# Tuning a minibinder against a DUF695 protein

The target is a DUF695 domain-containing protein from Gammaproteobacteria, and the starting design is a 90-residue minibinder.

Target sequence: MTQYFQVHQDKFKQLASVACSLKATLNTKFHRYWIDTAEQYPAEVAPLLKQLDQLLEDIDKEDMALLQEGTAECSLIVAEWSVFFAGEGSYMIYSYQPAAIAEFNADIHLEKNRNTTERIHFTKALADGWYIEYLNEP

Starting design: RRRRSGAFAYYYVIGPDDDDDPYVKIRFIGDKVSIIFNGDELFVFPSESVVYLTANDDTLTLRYKDEDEDAELTVTLRGDDVDVEVRDLR

The predicted pose of the binder on its target:
């Protein structure tokens, strides 16, 4: 995730700008957007949706969430998933301006120090207001 | 795109920030979107049929479209109860 973000950092920066403009225009507290649905929206947002579709395609994504969390007027979620046969629930998210910062703590979150039976949640800063957000539910 | 980028589970809650108060939850798990009122699942939609989903402080709006339907569902939290409205868009 970190290396992928670094390769596409300019796209993530543009994504934040375009998606937050869309959120402001829709004037909403939460919105889940799927690509290729522009015809279902008012014509006034069509230019933003064209840009948003292209940016999501450029990072190989098909949907995202726009939301208001904490004190930030605009927060974004772009999910990345990994499903294992062993039945473990692990969720990986690109998070823009998350409300809850649970900073990575080496004393708790490094594999050598982890308790594999406990719920793990942390955020790791990337750049431009983007974070990796990790959740493991044993 | 034949394949969604895996399922991600997250939720969004409408209602007072109090465990004893009524709430409406939107839950995204697998290829489904669920609308839940106080723990009871009111509606379940395939994610592929959901066109948009938006929410404000007391209202959730979801547009559902498949071969037979094109409708906008509005769920409004009103005190201890919910108001459900469906608007046909076909």
């Amino acid at each position: 995730m970190t290396q992928y973000f670094q390769v596409h950092q300019d796209k993530f920066k543009q994504l934040a700008s375009v998606a937050c403009s869309l959120k402001a225009t829709l004037n909403t507290k939460f919105h889940r957007y799927w690509i290729d649905t522009a015809e279902q929206y008012p014509a006034e947002v069509a230019p933003l949706l064209k840009q948003l579709d292209q940016l999501l395609e450029d990072i190989d994504k098909e949907d995202m969430a726009l939301l208001q969390e904490g004190t930030a007027e605009c927060s974004l979620i772009v999910a990345e998933w990994s499903v294992f046969f062993a039945g473990e629930g692990s969720y990986m998210i690109y998070s823009y301006q998350p409300a809850a910062i649970a900073e990575f703590n080496a004393d708790i979150h490094l594999e050598k120090n982890r308790n594999t039976t406990e719920r793990i949640h942390f955020t790791k800063a990337l750049a431009d207001g983007w974070y990796i957000e990790y959740l493991n539910e044993p | 795109r034949r394949r969604r980028s895996g399922a991600f589970a997250y939720y969004y809650v409408i209602g007072p920030d109090d465990d004893d108060d009524p709430y409406v939850k939107i839950r995204f798990i697998g290829d489904k979107v669920s609308i839940i009122f106080n723990g009871d699942e009111l509606f379940v939609f395939p994610s592929e049929s959901v066109v948009y989903l938006t929410a404000n402080d007391d209202t959730l709006t979801l547009r559902y479209k498949d071969e037979d339907e094109d409708a906008e569902l509005t769920v409004t939290l009103r005190g201890d109860d919910v108001d459900v409205e469906v608007r046909d868009l076909r």

The binder lays its sixth strand alongside a target strand, with backbone hydrogen bonds running from binder L53 and A55 to target K29, F30 and R32. Binder Y10, Y12, I26, F28 and L53 gather around target F30, while binder F8 rests against target R32 and A79. Nearby, binder D57 forms a salt bridge with target K29, and binder R63 hydrogen-bonds to target Q40.

All structures and binding effects here are computed, not measured. Each variant changes the template, meaning the best design so far, and is compared with it.

## A55G+D57G

With A55G+D57G, predicted binding goes down, and the model finds no reliable placement for the binder. In the template, A55 pairs with the target backbone and D57 attracts target K29. Glycine makes a strand more flexible and cannot form a salt bridge, so either change could be responsible.

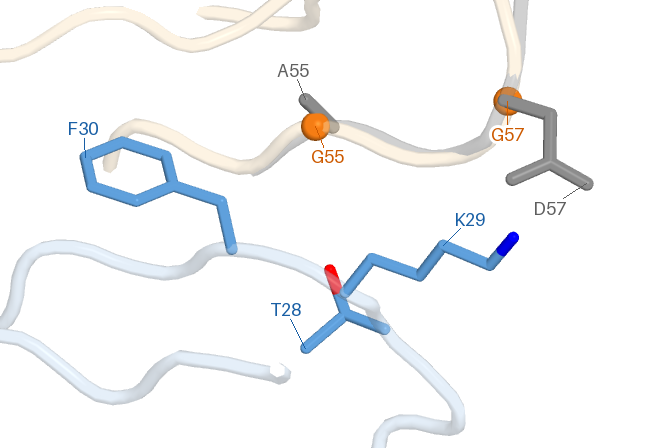
Close-up of A55G+D57G with target T28, K29 and F30, where old side chains are gray, new ones orange and target residues blue. The close-ups each come from a single predicted structure, whose polar contacts are dashed; some don't hold up in repeat predictions, and the text doesn't count them.

## A55E

Under A55E, the computed affinity moves sharply downward, and the binding geometry becomes uncertain. A55 sits where the two backbones meet, at target T28, K29 and F30. A long, charged glutamate probably fits poorly there and is costly to withdraw from water.

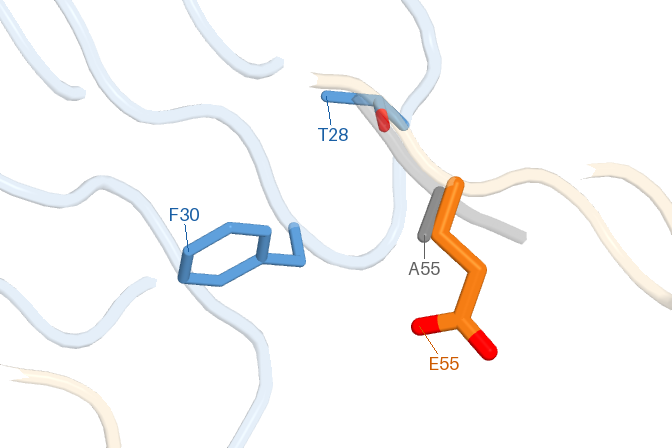
Close-up of A55E with target T28 and F30.

## F8E+L53I+A55T

In this binder, F8E+L53I+A55T reduces predicted binding and leaves no trustworthy pose. Glutamate replaces the ring that lay against target R32 and A79, while both strand positions gain side chains that branch close to the backbone. Their separate effects cannot be untangled.

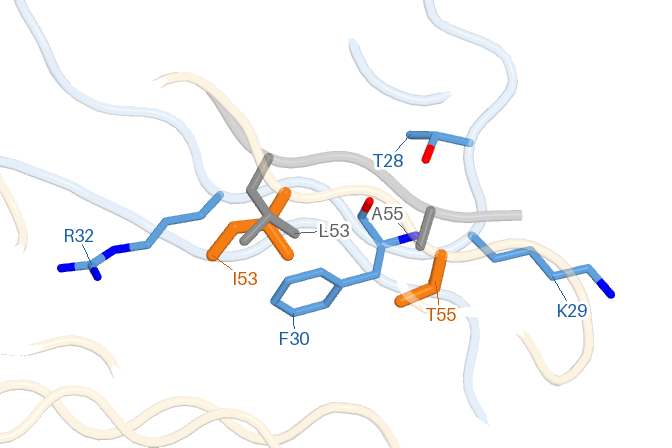
Close-up of A55T and L53I with target T28, K29, F30 and R32.

## L53Q+N56G

L53Q+N56G likely makes a much looser binder, with no well-defined docking. Binder N56 only grazes target K29, whereas L53 presses against target F30. A polar amide is plausibly a poor partner for that ring, though the glycine may contribute too.

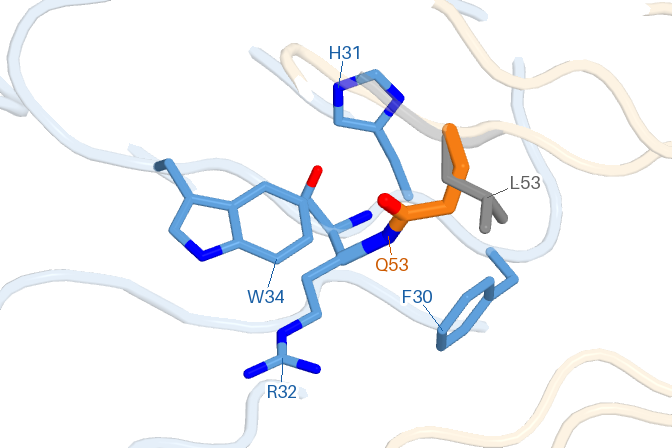
Close-up of L53Q with target F30, H31, R32 and W34.

## R1M+F28L+A55I

Checked in silico, R1M+F28L+A55I looks like a downgrade, and the pose is unresolved. Binder R1 has no lasting contact to lose. F28L removes a ring from beside target F30 and R32, and A55I adds bulk at the strand pairing; either could disturb the fit.

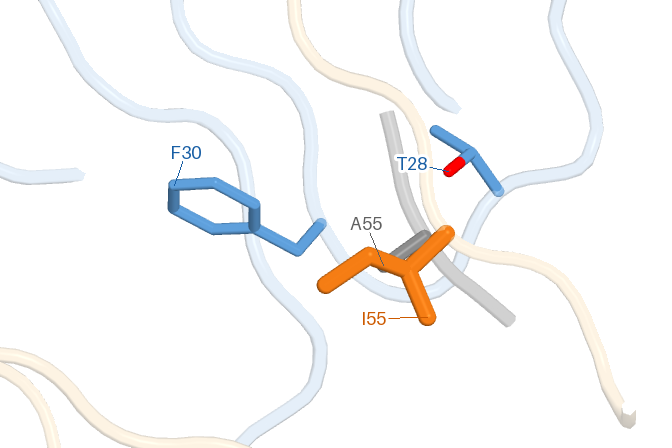
Close-up of A55I with target T28 and F30.

## S5E

Once S5E is made, the binder is expected to grip the target about as tightly as the template does. Neither serine nor glutamate at this loop position holds a steady contact, so the added charge has no evident partner. The change is not kept.

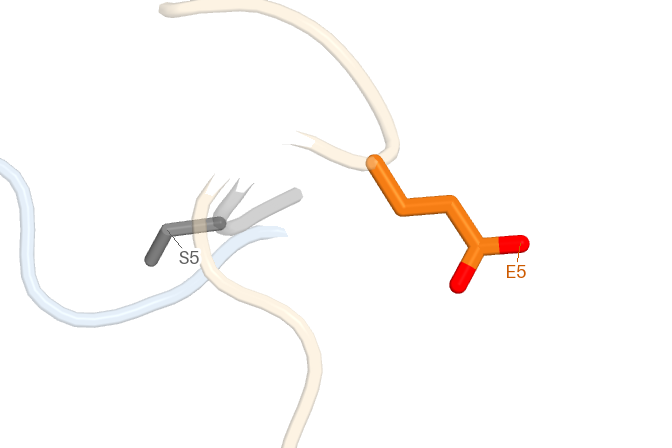
Close-up of S5E, with the old binder laid onto the new pose and no target residue close enough to draw.

## R4Q+L53D+D57G

Predicted binding drops steeply with R4Q+L53D+D57G, and no dependable pose emerges. Binder R4 merely brushes target W34, E62 and D63. The likelier causes are a charge replacing the leucine beside target F30 and the removal of the salt bridge to target K29.

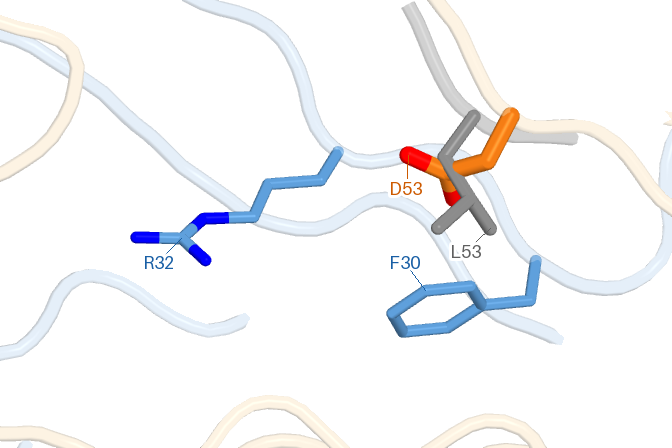
Close-up of L53D with target F30 and R32.

## F8Y+A9I+A55V

Under F8Y+A9I+A55V, the modelled affinity falls a long way, and the binder's position is left in doubt. All three side chains grow: binder F8 near target R32 and A79, A9 at the edge of target Y91, and A55 at the strand pairing. Crowding is possible, but no single change can be blamed.

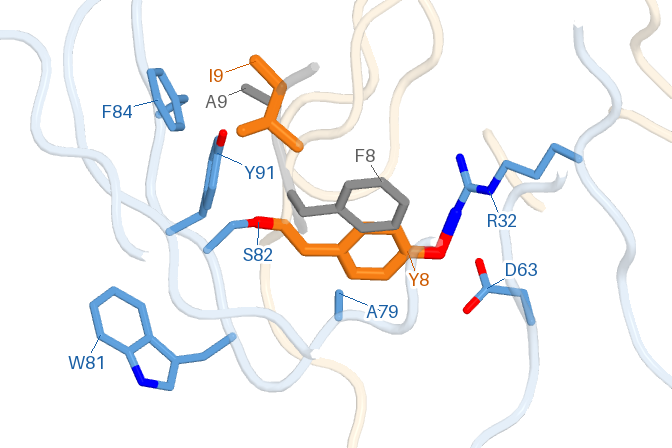
Close-up of F8Y+A9I with target R32, D63, A79, W81, S82, F84 and Y91.

## T54S

T54S greatly boosts predicted binding. Binder T54 hydrogen-bonds to target T28 and the backbone of F30, and leans on H31. Serine keeps all of this and adds a hydrogen bond to H31. The pose shifts, bringing binder Y52 against target H31 and binder L53 against target R32 and W34.

Serine is threonine without its methyl group, which may free the hydroxyl to turn and let the strands settle together. This variant becomes the template.

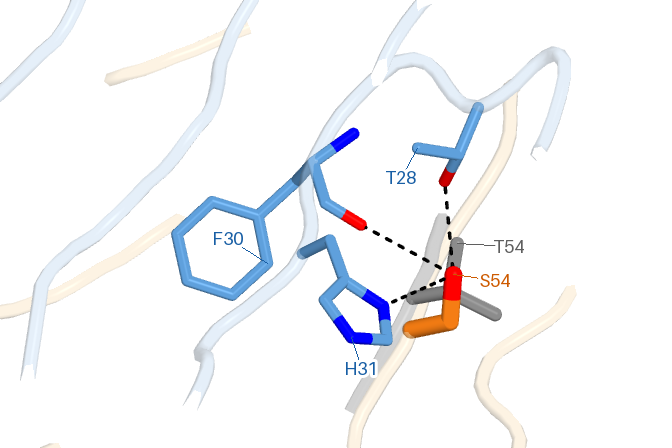
Close-up of T54S with target T28, F30 and H31.

## L53V+K65D

L53V+K65D likely makes a tighter binder. Valine retains the backbone hydrogen bonds and the contact with target F30 and W34, but no longer lies against R32. Binder position 65 has no steady contact before or after. Elsewhere, binder R63 gains a hydrogen bond to the backbone of target Q40, while binder I26 leaves target F30 and binder S54 stops leaning on H31.

Valine is nonpolar and favors strands, which may suit this site, but the credit belongs to the pair. Both changes enter the template.

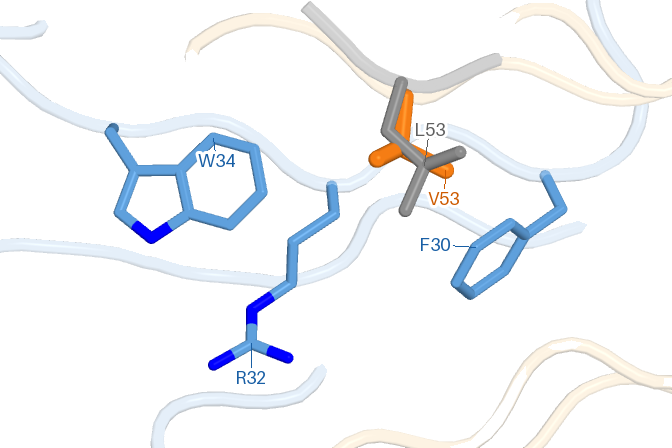
Close-up of L53V with target F30, R32 and W34.

## F28R

In silico, F28R looks like a step down. Binder F28 nestles among target F30, R32 and W34. Arginine gives up those contacts and puts a positive charge near R32, so lost packing and repulsion probably both count. Binder Y10 picks up contact with R32, but binder V50 loses W34.

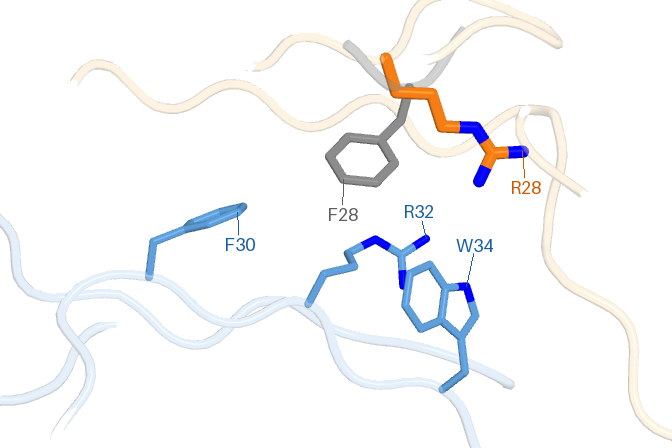
Close-up of F28R with target F30, R32 and W34.

## V53N+N56Y

Once V53N+N56Y is made, the predicted grip is far looser than the template's. Asparagine at 53 still hydrogen-bonds to the target and touches R32, but abandons F30 and W34. Tyrosine at 56 trades a hydrogen bond to the backbone of target K29 for contact with N27.

Binder I26 returns to target F30, yet V50 loses target W34, and S54 loses its hydrogen bonds to target F30 and H31. As with glutamine and aspartate, a polar residue at 53 accompanies a large predicted loss, though always alongside other changes.

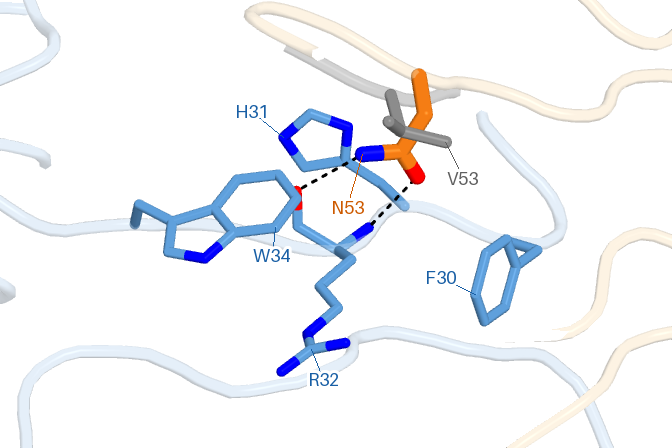
Close-up of V53N with target F30, H31, R32 and W34.

## R3L

With R3L, predicted binding stays put. Binder R3 only skims target E62, and leucine finds no lasting partner. The pose shifts, but there seems to have been little to lose here. The template keeps R3.

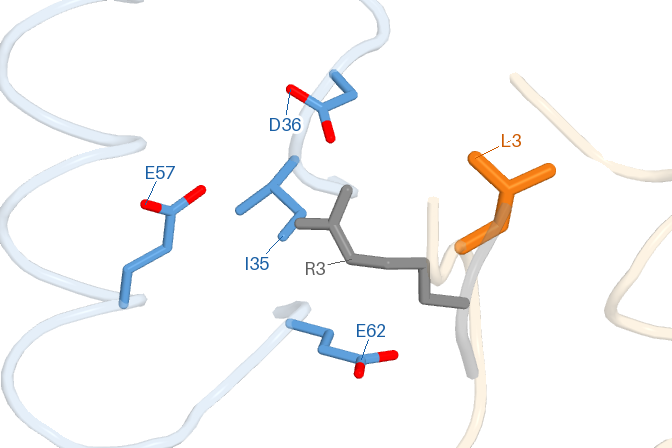
Close-up of R3L with target I35, D36, E57 and E62.

## R3E+F8M+Y10F

Under R3E+F8M+Y10F, the computed affinity moves upward. Binder F10 keeps the tyrosine's contacts with target F30 and I77 and adds A65, a nonpolar patch that plausibly suits a ring without a hydroxyl. M8 gives up the phenylalanine's contacts with target R32, I77 and A79 and its backbone hydrogen bond to S82, which it now just grazes. E3 makes no steady contact.

The pose shifts, and binder R2 now lies along target L67 and I77 and forms a salt bridge with E69. Binder V53 loses its hydrogen bond to target H31, and S54 those to T28 and F30. No change is isolated, and all three pass into the template.

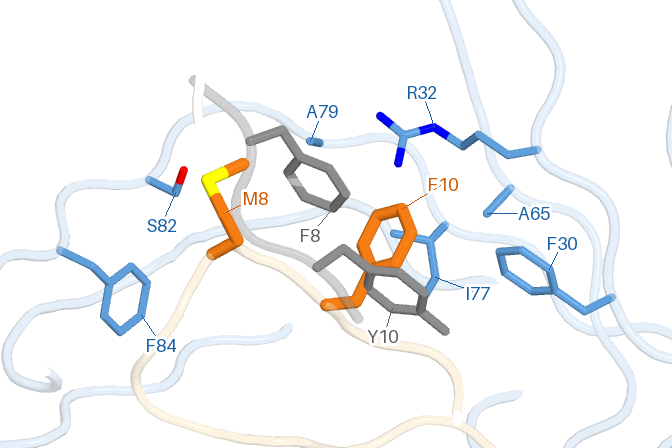
Close-up of Y10F and F8M with target F30, R32, A65, I77, A79, S82 and F84.

## F10K+S54F+D70Y

F10K+S54F+D70Y severely reduces predicted binding, and the model cannot place the binder with any certainty. Lysine brings a charge to the nonpolar patch of target F30, A65 and I77. Phenylalanine at 54 adds bulk and removes the hydroxyl that bonded to target H31. Both seem likelier causes than replacing binder D70, which hardly reaches target Q40.

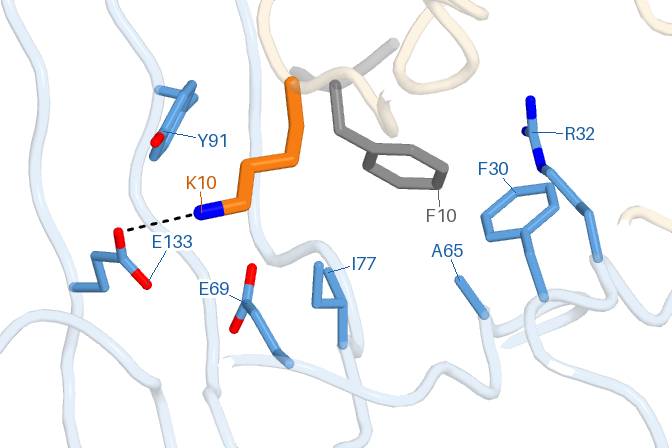
Close-up of F10K with target F30, R32, A65, E69, I77, Y91 and E133.

## A55V

A55V likely makes a looser binder. Valine preserves alanine's backbone pairing with target K29 and F30 and its contact with F30. It even adds a backbone hydrogen bond to target T28, while binder N56 gains one to the backbone of N27. The contacts do not explain the result, though the branched side chain may strain a snug site.

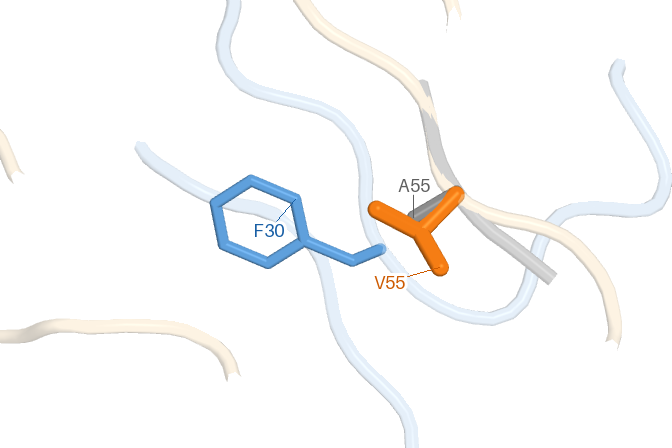
Close-up of A55V with target F30.

## S47E+A55V+N56D

Checked in silico, S47E+A55V+N56D looks like a major downgrade. Binder position 47, previously without a steady partner, gains a salt bridge with target R32 and contact with W34. V55 behaves as before, while D56 loses the hydrogen bond to the backbone of target K29 and only brushes N27 and K29.

Unlike asparagine, aspartate has no side-chain hydrogen to donate, which may add to the cost of valine. A new salt bridge does not guarantee a predicted gain.

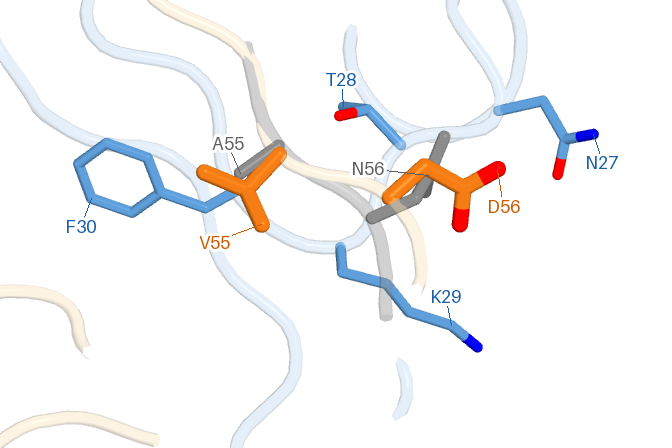
Close-up of A55V and N56D with target N27, T28, K29 and F30.

## I14E+D20G

Once I14E+D20G is made, the binder is predicted to hold the target more loosely. Neither position has a steady target contact before or after, yet the pose shifts. Binder Y11 reaches target F30, while binder R2 loses target L67, E69 and I77. The effect appears indirect, perhaps because a charge in place of a strand isoleucine unsettles the binder's fold.

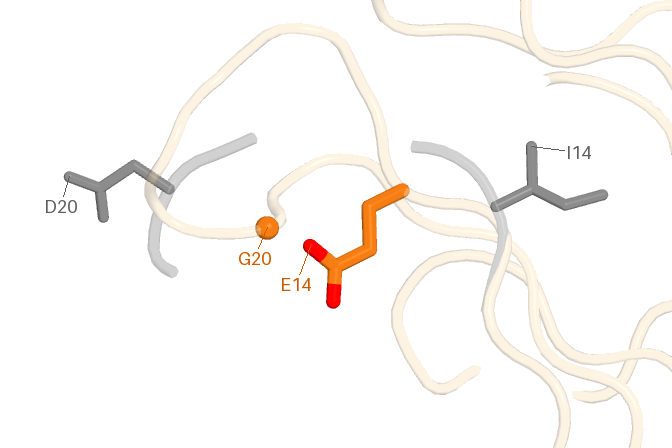
Close-up of I14E+D20G, with the old binder laid onto the new pose and no target residue close enough to draw.

## A55V+R63Y

With A55V+R63Y, predicted binding goes down sharply. V55 again keeps the strand pairing and adds a backbone bond to target T28. Binder Y63 still touches target Q40 and hydrogen-bonds to it, but the arginine's bond to the Q40 backbone is gone, as is a bond from binder D65 to Q40. Binder S54 regains its bonds to target T28 and F30.

The predicted loss exceeds that of A55V alone, suggesting that arginine suits the Q40 site better than tyrosine does.

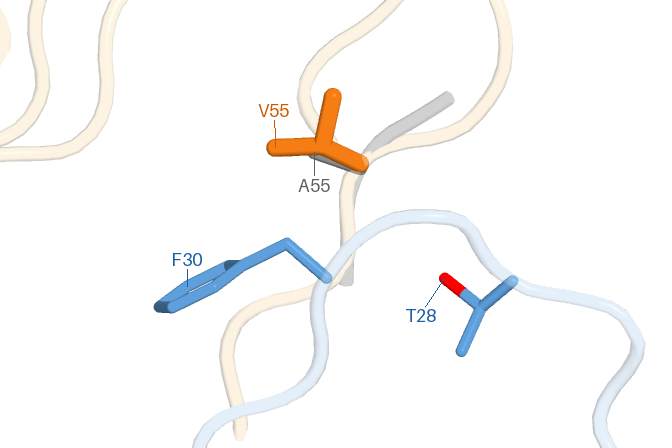
Close-up of A55V with target T28 and F30.

## What this target wants from a binder

The best design carries R3E+F8M+Y10F+L53V+T54S+K65D. It has a confidently modelled interface and is predicted to bind far better than the start.

Final design: RRERSGAMAFYYVIGPDDDDDPYVKIRFIGDKVSIIFNGDELFVFPSESVVYVSANDDTLTLRYDDEDEDAELTVTLRGDDVDVEVRDLR

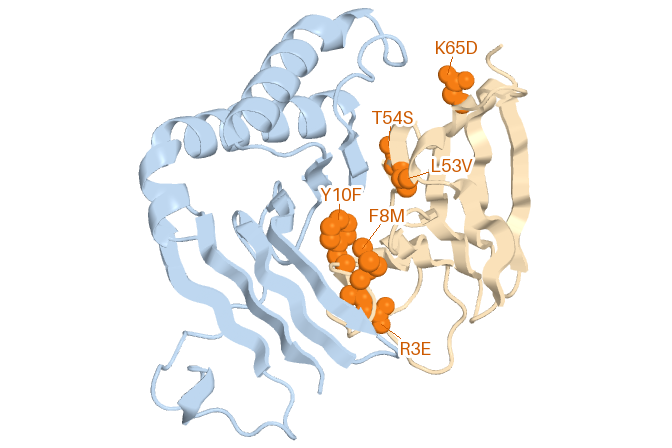
The whole final complex, with the target pale blue, the binder pale orange and side chains that differ from the start as orange spheres.

The predictions favor a binder strand that pairs with target K29 through R32 and carries compact side chains. Position 53 appears to need a nonpolar residue, here valine, against target F30. Position 54 favors serine, whose hydroxyl reaches target H31. Position 55 favors alanine: every variant replacing it fares worse in the predictions, including the single changes to valine and glutamate.

Around that strand, the models favor nonpolar cover for target F30 from binder F10, Y12 and F28, with F28 and V50 also meeting target W34. Polar contacts line the edges. Binder N56 and D57 hold target K29, and binder R63 and D65 hold target Q40. Binder R2 and R4 form salt bridges with target E69 and E133, although their individual worth is untested.

The predictions argue against polar or charged residues at binder 53, bulk at 54 or 55, and arginine at 28 beside target R32. Changes away from the interface also deserve care, since they can move the pose and cost contacts elsewhere.